Client: My target is a head-tail connector protein from Eubacteriales. Its largely helical site mixes hydrophobic side chains with acidic and basic ones, so a binder has to cover a greasy surface while accommodating both charges.

The target is: MTLEELKSWIHVDFNDDDGKLEIIRCASIEYIEDALGRYNEKRAKQKLLVATLAEDMYEKNRYTVDDKDEKVRYIIKSIINQEQLIGDDFVK

The starting 90-residue minibinder is: SLEEMLEEFREEAKELMKNGKYREALRILARLAPSFLREYIDSKEVEDLFIKGFKLYIEYAMNGSMSSEEKEDVMEIFEKLKEIYKEKNN

Folding the sequences together gives this model.
Amino acid sequence: MTLEELKSWIHVDFNDDDGKLEIIRCASIEYIEDALGRYNEKRAKQKLLVATLAEDMYEKNRYTVDDKDEKVRYIIKSIINQEQLIGDDFVK
Amino acid sequence: SLEEMLEEFREEAKELMKNGKYREALRILARLAPSFLREYIDSKEVEDLFIKGFKLYIEYAMNGSMSSEEKEDVMEIFEKLKEIYKEKNN
């Protein structure tokens, strides 16, 4: 997922936060990669997981005081669903 | 086994934290998450531990530093996972 794709996903049409968004984007990809063994850009669900993680961290810094555990909980549980369907890089 | 993986990853994280490689230590928690979440389905306790690990990871990525309290929190996650494993398997 590119920076432009992330900005489109979260509806950011300005460049002021590009540095911050790049850090969040890279960290979110690394997290998914570590959890799944690799990040597969061609898997729409993994791309959505990265976008949702990055959006949550970006919104946390703009709008909300404290109530983000349920979004993060959903994302972490979705990692399990990815493994149940077919382990992309998951091996028992 | 899950126990062997946890102990290996815990020792690796401890060494990384000792050497100031906090990002690498936090990435180990991401690698553990699927195995524990699969083993302990719908466990709020397990989920909360990995949510905490994720928050610490992103905060470190954004801030570039880790407080003494945050460093303790990283290792505490590993200890609590070990306690959960022992409780469920002994």

Consultant: The binder's second and third helices form most of the starting interface. Every gain, loss or tie we discuss is a computational estimate, as is every structure, and none is measured. Each step mutates the template, meaning the best design so far.

Client: What does R27Y/F50V/F54Y do to the binder?

Consultant: It ranks worse. R27 on helix 2 forms a salt bridge with target D34. On helix 3, F50 only grazes the target, while F54 rests against target Y31, L53 and M57. The variant has no reliable predicted placement, and the three effects can't be separated.

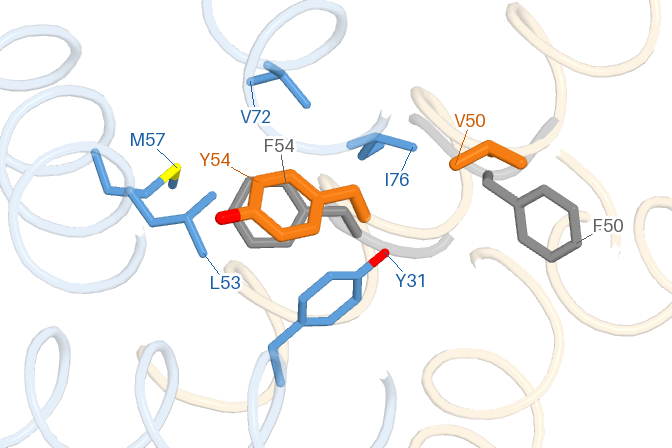
F54Y and F50V overlaid on the template's pose near target Y31, L53, M57 and I76, with old side chains gray, new ones orange and target residues blue. Only one of the repeated predictions is pictured each time, with dashes for its possible hydrogen bonds; a bond that most other predictions lack is treated as absent in the text.

Client: And A30Y?

Consultant: That comes out behind, with no dependable pose. A30 on helix 2 sits against target Y31 and D34, probably leaving too little room for a ring.

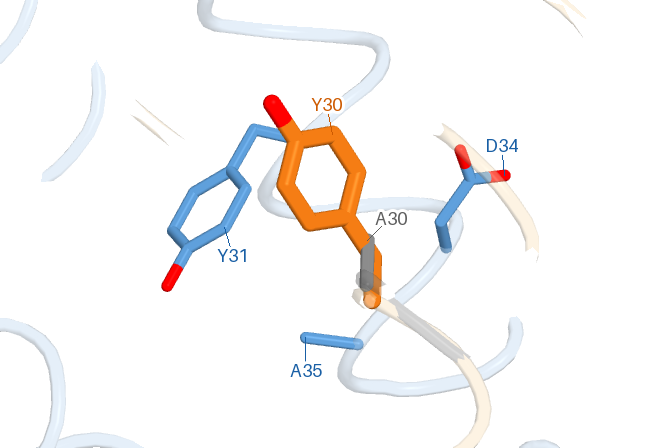
A30Y beside target Y31, D34 and A35.

Client: How about F50M?

Consultant: The ranking is about level, so the template stays. Phenylalanine skims target Y31 and I76, and methionine skims only Y31. Contacts shift elsewhere, but exchanging these lightly engaged hydrophobic groups seems to matter little.

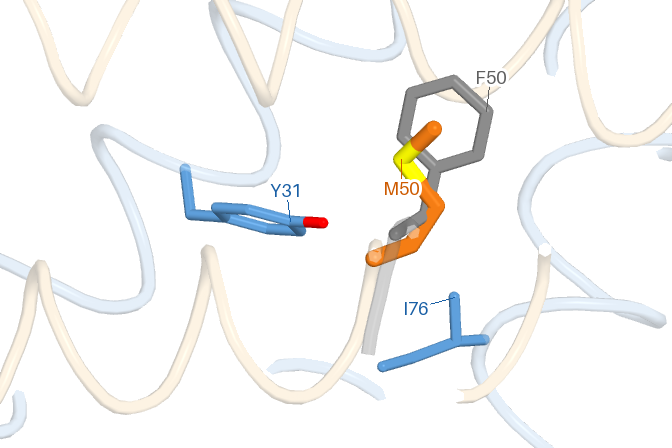
F50M with target Y31 and I76.

Client: What about Y57R?

Consultant: It ranks about the same and isn't kept. Y57 on helix 3 lies against target A27 and Y31 and hydrogen-bonds to E30. Arginine keeps the Y31 contact and forms salt bridges with target E30 and D34, though without a clear net benefit.

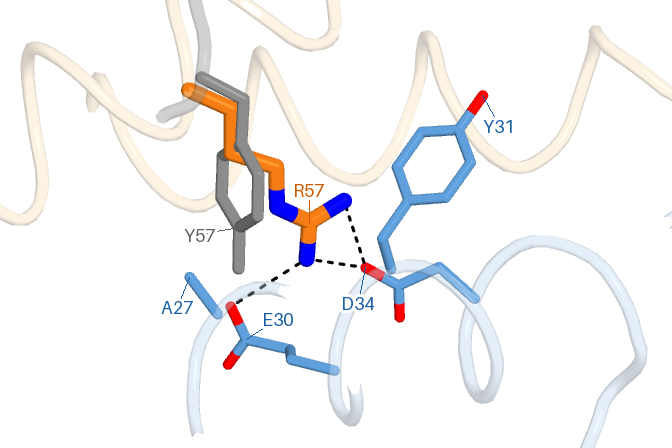
Y57R with target A27, E30, Y31 and D34.

Client: And R23D/A30L/L37Y?

Consultant: This step ranks lower and can't be placed reliably. All three lie on helix 2. R23D replaces the partner of target E30 with a like charge, A30L adds bulk beside target Y31, and L37Y enlarges a residue touching target I80. Any of them could be responsible.

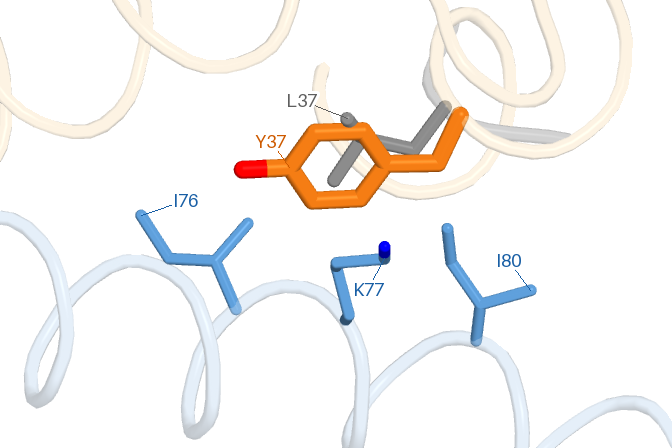
L37Y overlaid on the template's pose near target I76, K77 and I80.

Client: What happens with R31Y/I51Q/K55F?

Consultant: It ranks far worse, leaving the pose uncertain. In the template, R31 touches target D34, I51 nestles against target V72, R73 and I76, and K55 pairs with target D69. Making a hydrophobic contact polar while removing a salt bridge is plausibly costly.

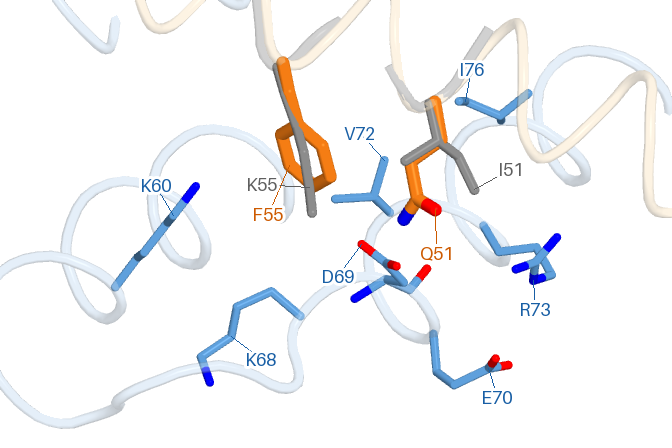
I51Q and K55F overlaid on the template's pose near target K60, D69, V72, R73 and I76.

Client: And R27Y/D42N?

Consultant: The pair falls behind in the prediction. R27 pairs with target D34, and the binder's loop residue D42 with target K77. Neutralizing both probably sacrifices those attractions, although there is no trustworthy pose to inspect.

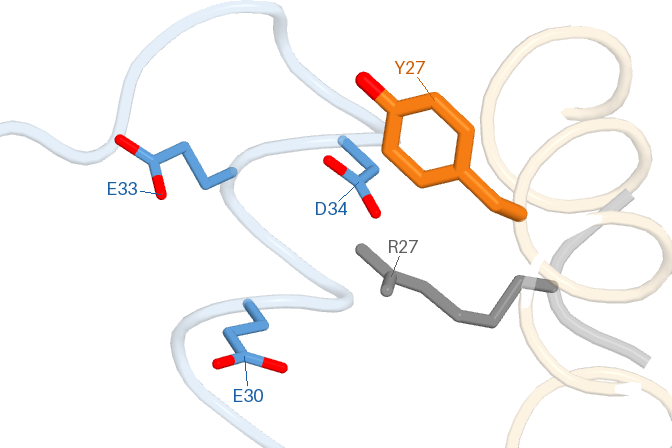
R27Y near target E30, E33 and D34.

Client: How does A61F fare?

Consultant: It ranks worse, without a settled pose. A61 on helix 3 hardly reaches target I23 and A27, but that gap may be unable to hold a phenyl ring.

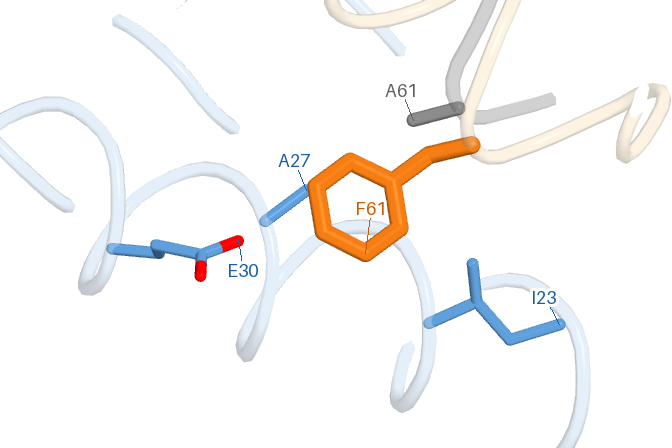
A61F near target I23, A27 and E30.

Client: What of A30E/R31S/A61G?

Consultant: That ranks lower, and its placement is unclear. Binder A30 and R31 both touch target D34, so adding an acid and removing a base could cause repulsion. Glycine at 61 may also loosen helix 3.

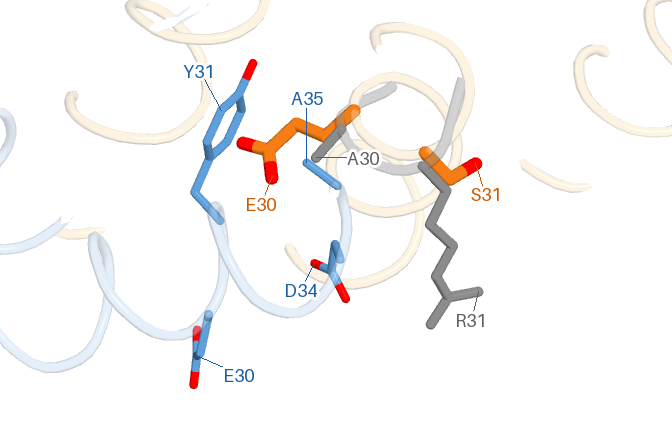
A30E and R31S overlaid on the template's pose near target E30, Y31, D34 and A35.

Client: And A30Y/D48E/G53S?

Consultant: It comes out behind, with no convincing pose. D48E lengthens an acid paired with target R73, and G53S alters a position lacking steady target contact. A30Y already ranks worse alone, so it may be explanation enough.

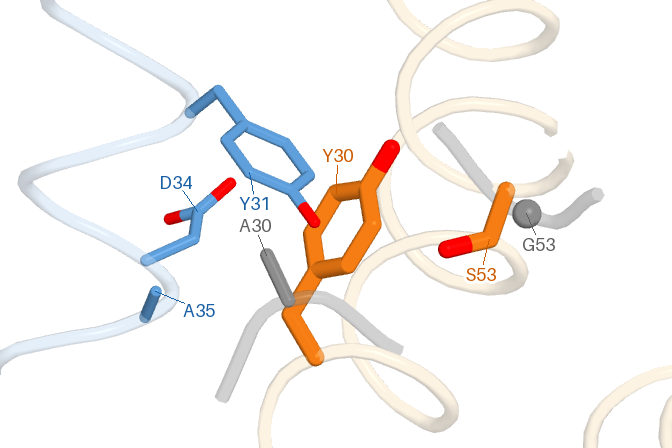
A30Y and G53S with target Y31, D34 and A35.

Client: What does K44R/K55R do?

Consultant: It ranks better and becomes the template. On helix 3, K44 sits near the like-charged target R73. Arginine stays there, but leans on R73 and gains a salt bridge to target E70. R55 keeps lysine's bridge to target D69 and its proximity to K60, adds a bridge to D56, touches M57 and Y63, and hydrogen-bonds to the T64 backbone. Arginine's broad guanidinium group probably helps it reach several partners, though neither mutation is tested alone.

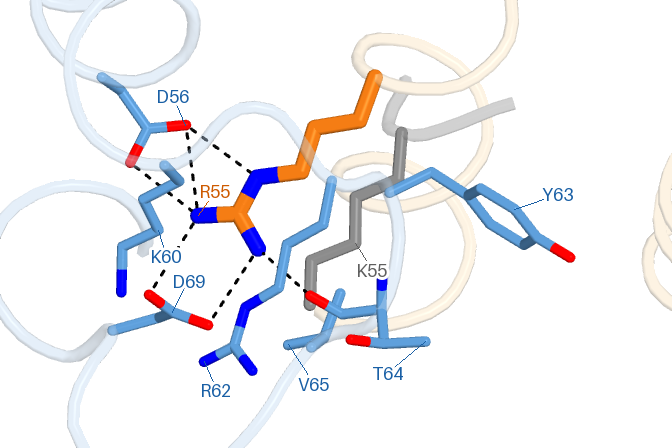
K55R among target D56, K60, Y63, T64 and D69.

Client: And Y57K?

Consultant: This comes out ahead and is carried forward. Lysine trades the hydrogen bond to target E30 for salt bridges with E30 and D34, still lying against Y31. Binder L37 and I51 also gain contact with target I76. A positive charge looks suited to these acids, yet arginine makes the same bridges on the earlier template and only ties, so the bridges alone don't explain the gain.

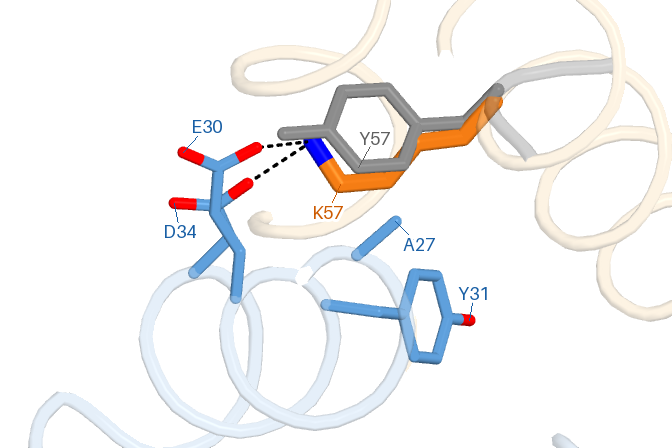
Y57K with target A27, E30, Y31 and D34.

Client: How about E47Q/K57H?

Consultant: It ranks lower. On helix 3, Q47 still touches target K77 but lacks glutamate's bridges to R73 and K77. H57 hydrogen-bonds to target E30, giving up lysine's bridges and its Y31 contact. Binder D42 also loses its bridge to target K77. Reduced charge pairing is a possible cause, but neither mutation is isolated.

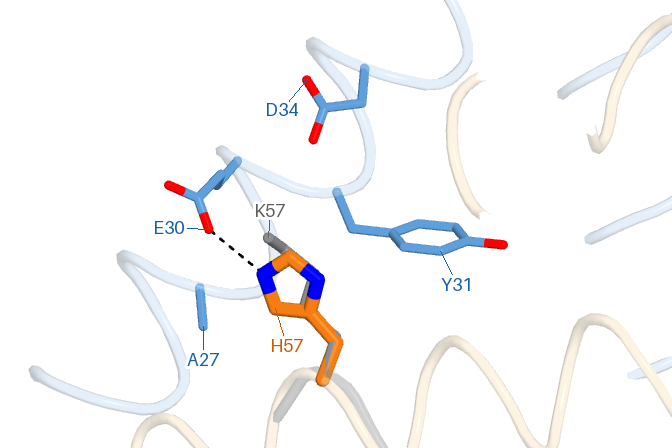
K57H with target A27, E30, Y31 and D34.

Client: And A30V/F54Y/E59Q?

Consultant: That lands far behind, with no reliable pose. Valine adds a branch against target Y31 and D34, tyrosine adds a hydroxyl where F54 meets target S28, Y31 and L53, and E59Q neutralizes a residue touching target M57. Crowding at binder position 30 or 54 is a reasonable guess.

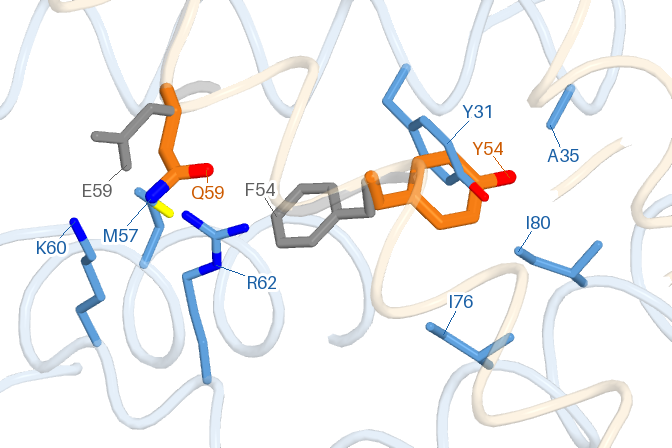
F54Y and E59Q overlaid on the template's pose near target Y31, M57, K60 and I76.

Client: What about P34G/E47Q/F54A?

Consultant: It ranks far better, and all three enter the template. A54 still touches target Y31 and L53, loses S28, and makes a backbone hydrogen bond to Y31. G34 only brushes target A35, where proline rests against it, and Q47 gives up the bridges to target R73 and K77. Meanwhile, on helix 2, A30 gains contact with target A35, and R38 hydrogen-bonds to that residue's backbone and touches target L36. Removing the phenyl ring and proline may let the helices settle differently, but no single mutation can take credit.

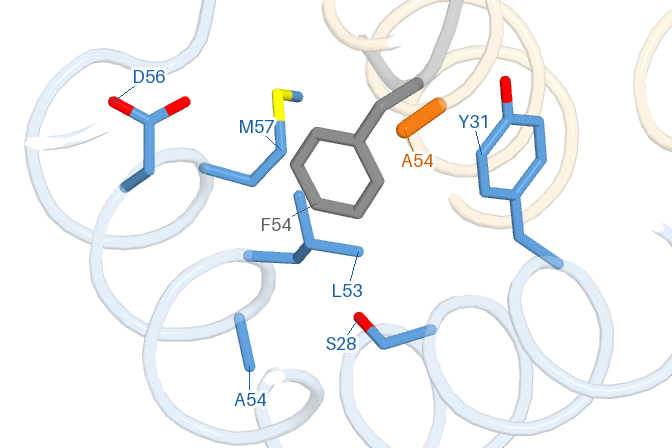
F54A with target S28, Y31, L53 and M57.

Client: And R44Y/K52R?

Consultant: The combination ranks worse. R44 bridges to target D67 and E70, whereas tyrosine scarcely reaches target E70 and R73. K52 on helix 3 lies against target Y63 and V65, whereas arginine finds no steady contact. New contacts from binder L2 and M5 to target F90 apparently don't compensate.

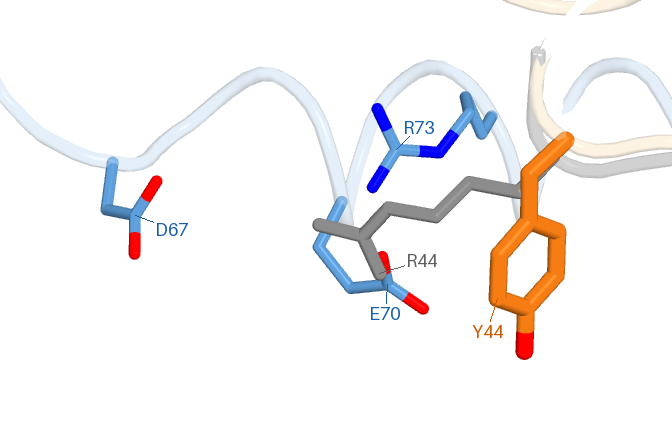
R44Y near target D67, E70 and R73.

Client: How does L56S do?

Consultant: It ranks far lower and has no dependable placement. L56 on helix 3 rests on Y63 in a target loop. Small, polar serine probably can't replace leucine's hydrophobic contact with that ring, and it may weaken the helix too.

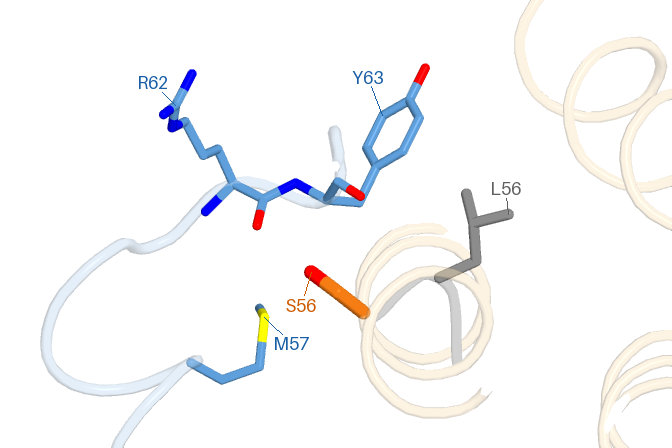
L56S overlaid on the template's pose near target M57, R62 and Y63.

Client: And A30F/E59D?

Consultant: That comes out far behind. F30 keeps alanine's contacts with target Y31 and D34 but loses A35, while binder position 59 is marginal with either acid. Binder I41 also parts from target N81, and binder I58 from target S28, suggesting that the ring disturbs the wider fit.

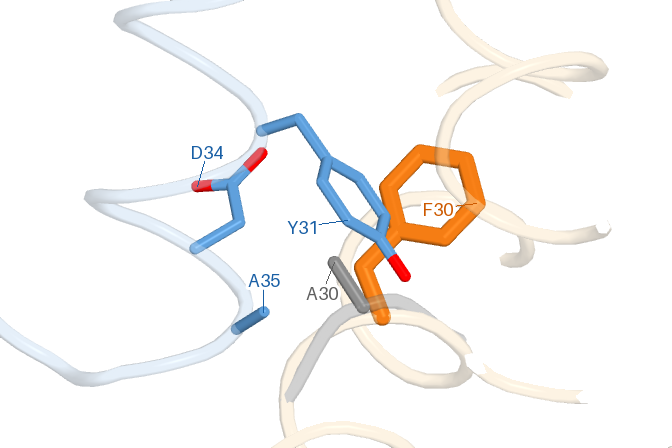
A30F beside target Y31, D34 and A35.

Client: Which design is best overall?

Consultant: The one carrying P34G/K44R/E47Q/F54A/K55R/Y57K. It ranks far better than the start, and its interface is predicted with confidence.

Its sequence is: SLEEMLEEFREEAKELMKNGKYREALRILARLAGSFLREYIDSREVQDLFIKGARLKIEYAMNGSMSSEEKEDVMEIFEKLKEIYKEKNN

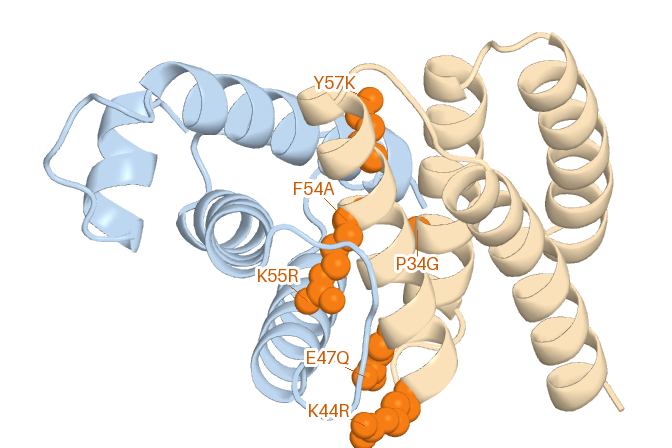
The whole final complex, with the target pale blue, the binder pale orange and side chains that differ from the start as orange spheres.

Client: So what does this target want from a binder?

Consultant: The predictions favor a hydrophobic face on helix 3, with F50, I51 and I58 covering target residues including Y31, I76 and M57, and L56 against target Y63. Beside target Y31, they favor small residues: alanine at binder position 30, and alanine at 54 when accompanied by G34 and Q47.

Around that center, they favor complementary charges. Binder R44 meets target D67 and E70, R55 meets target D56 and D69, and R23, R27 and K57 serve the target's E30 and D34 patch. Binder D42 and D48 answer target K77 and R73, while the charge at binder position 47 is dispensable in the best design.

They disfavor aromatic bulk at binder positions 30 and 61 and serine at 56. Tyrosine at 54, a polar residue at 51, and loss of the charges at 27, 42, 44 or 55 also look unfavorable, though that evidence comes only from combined mutations.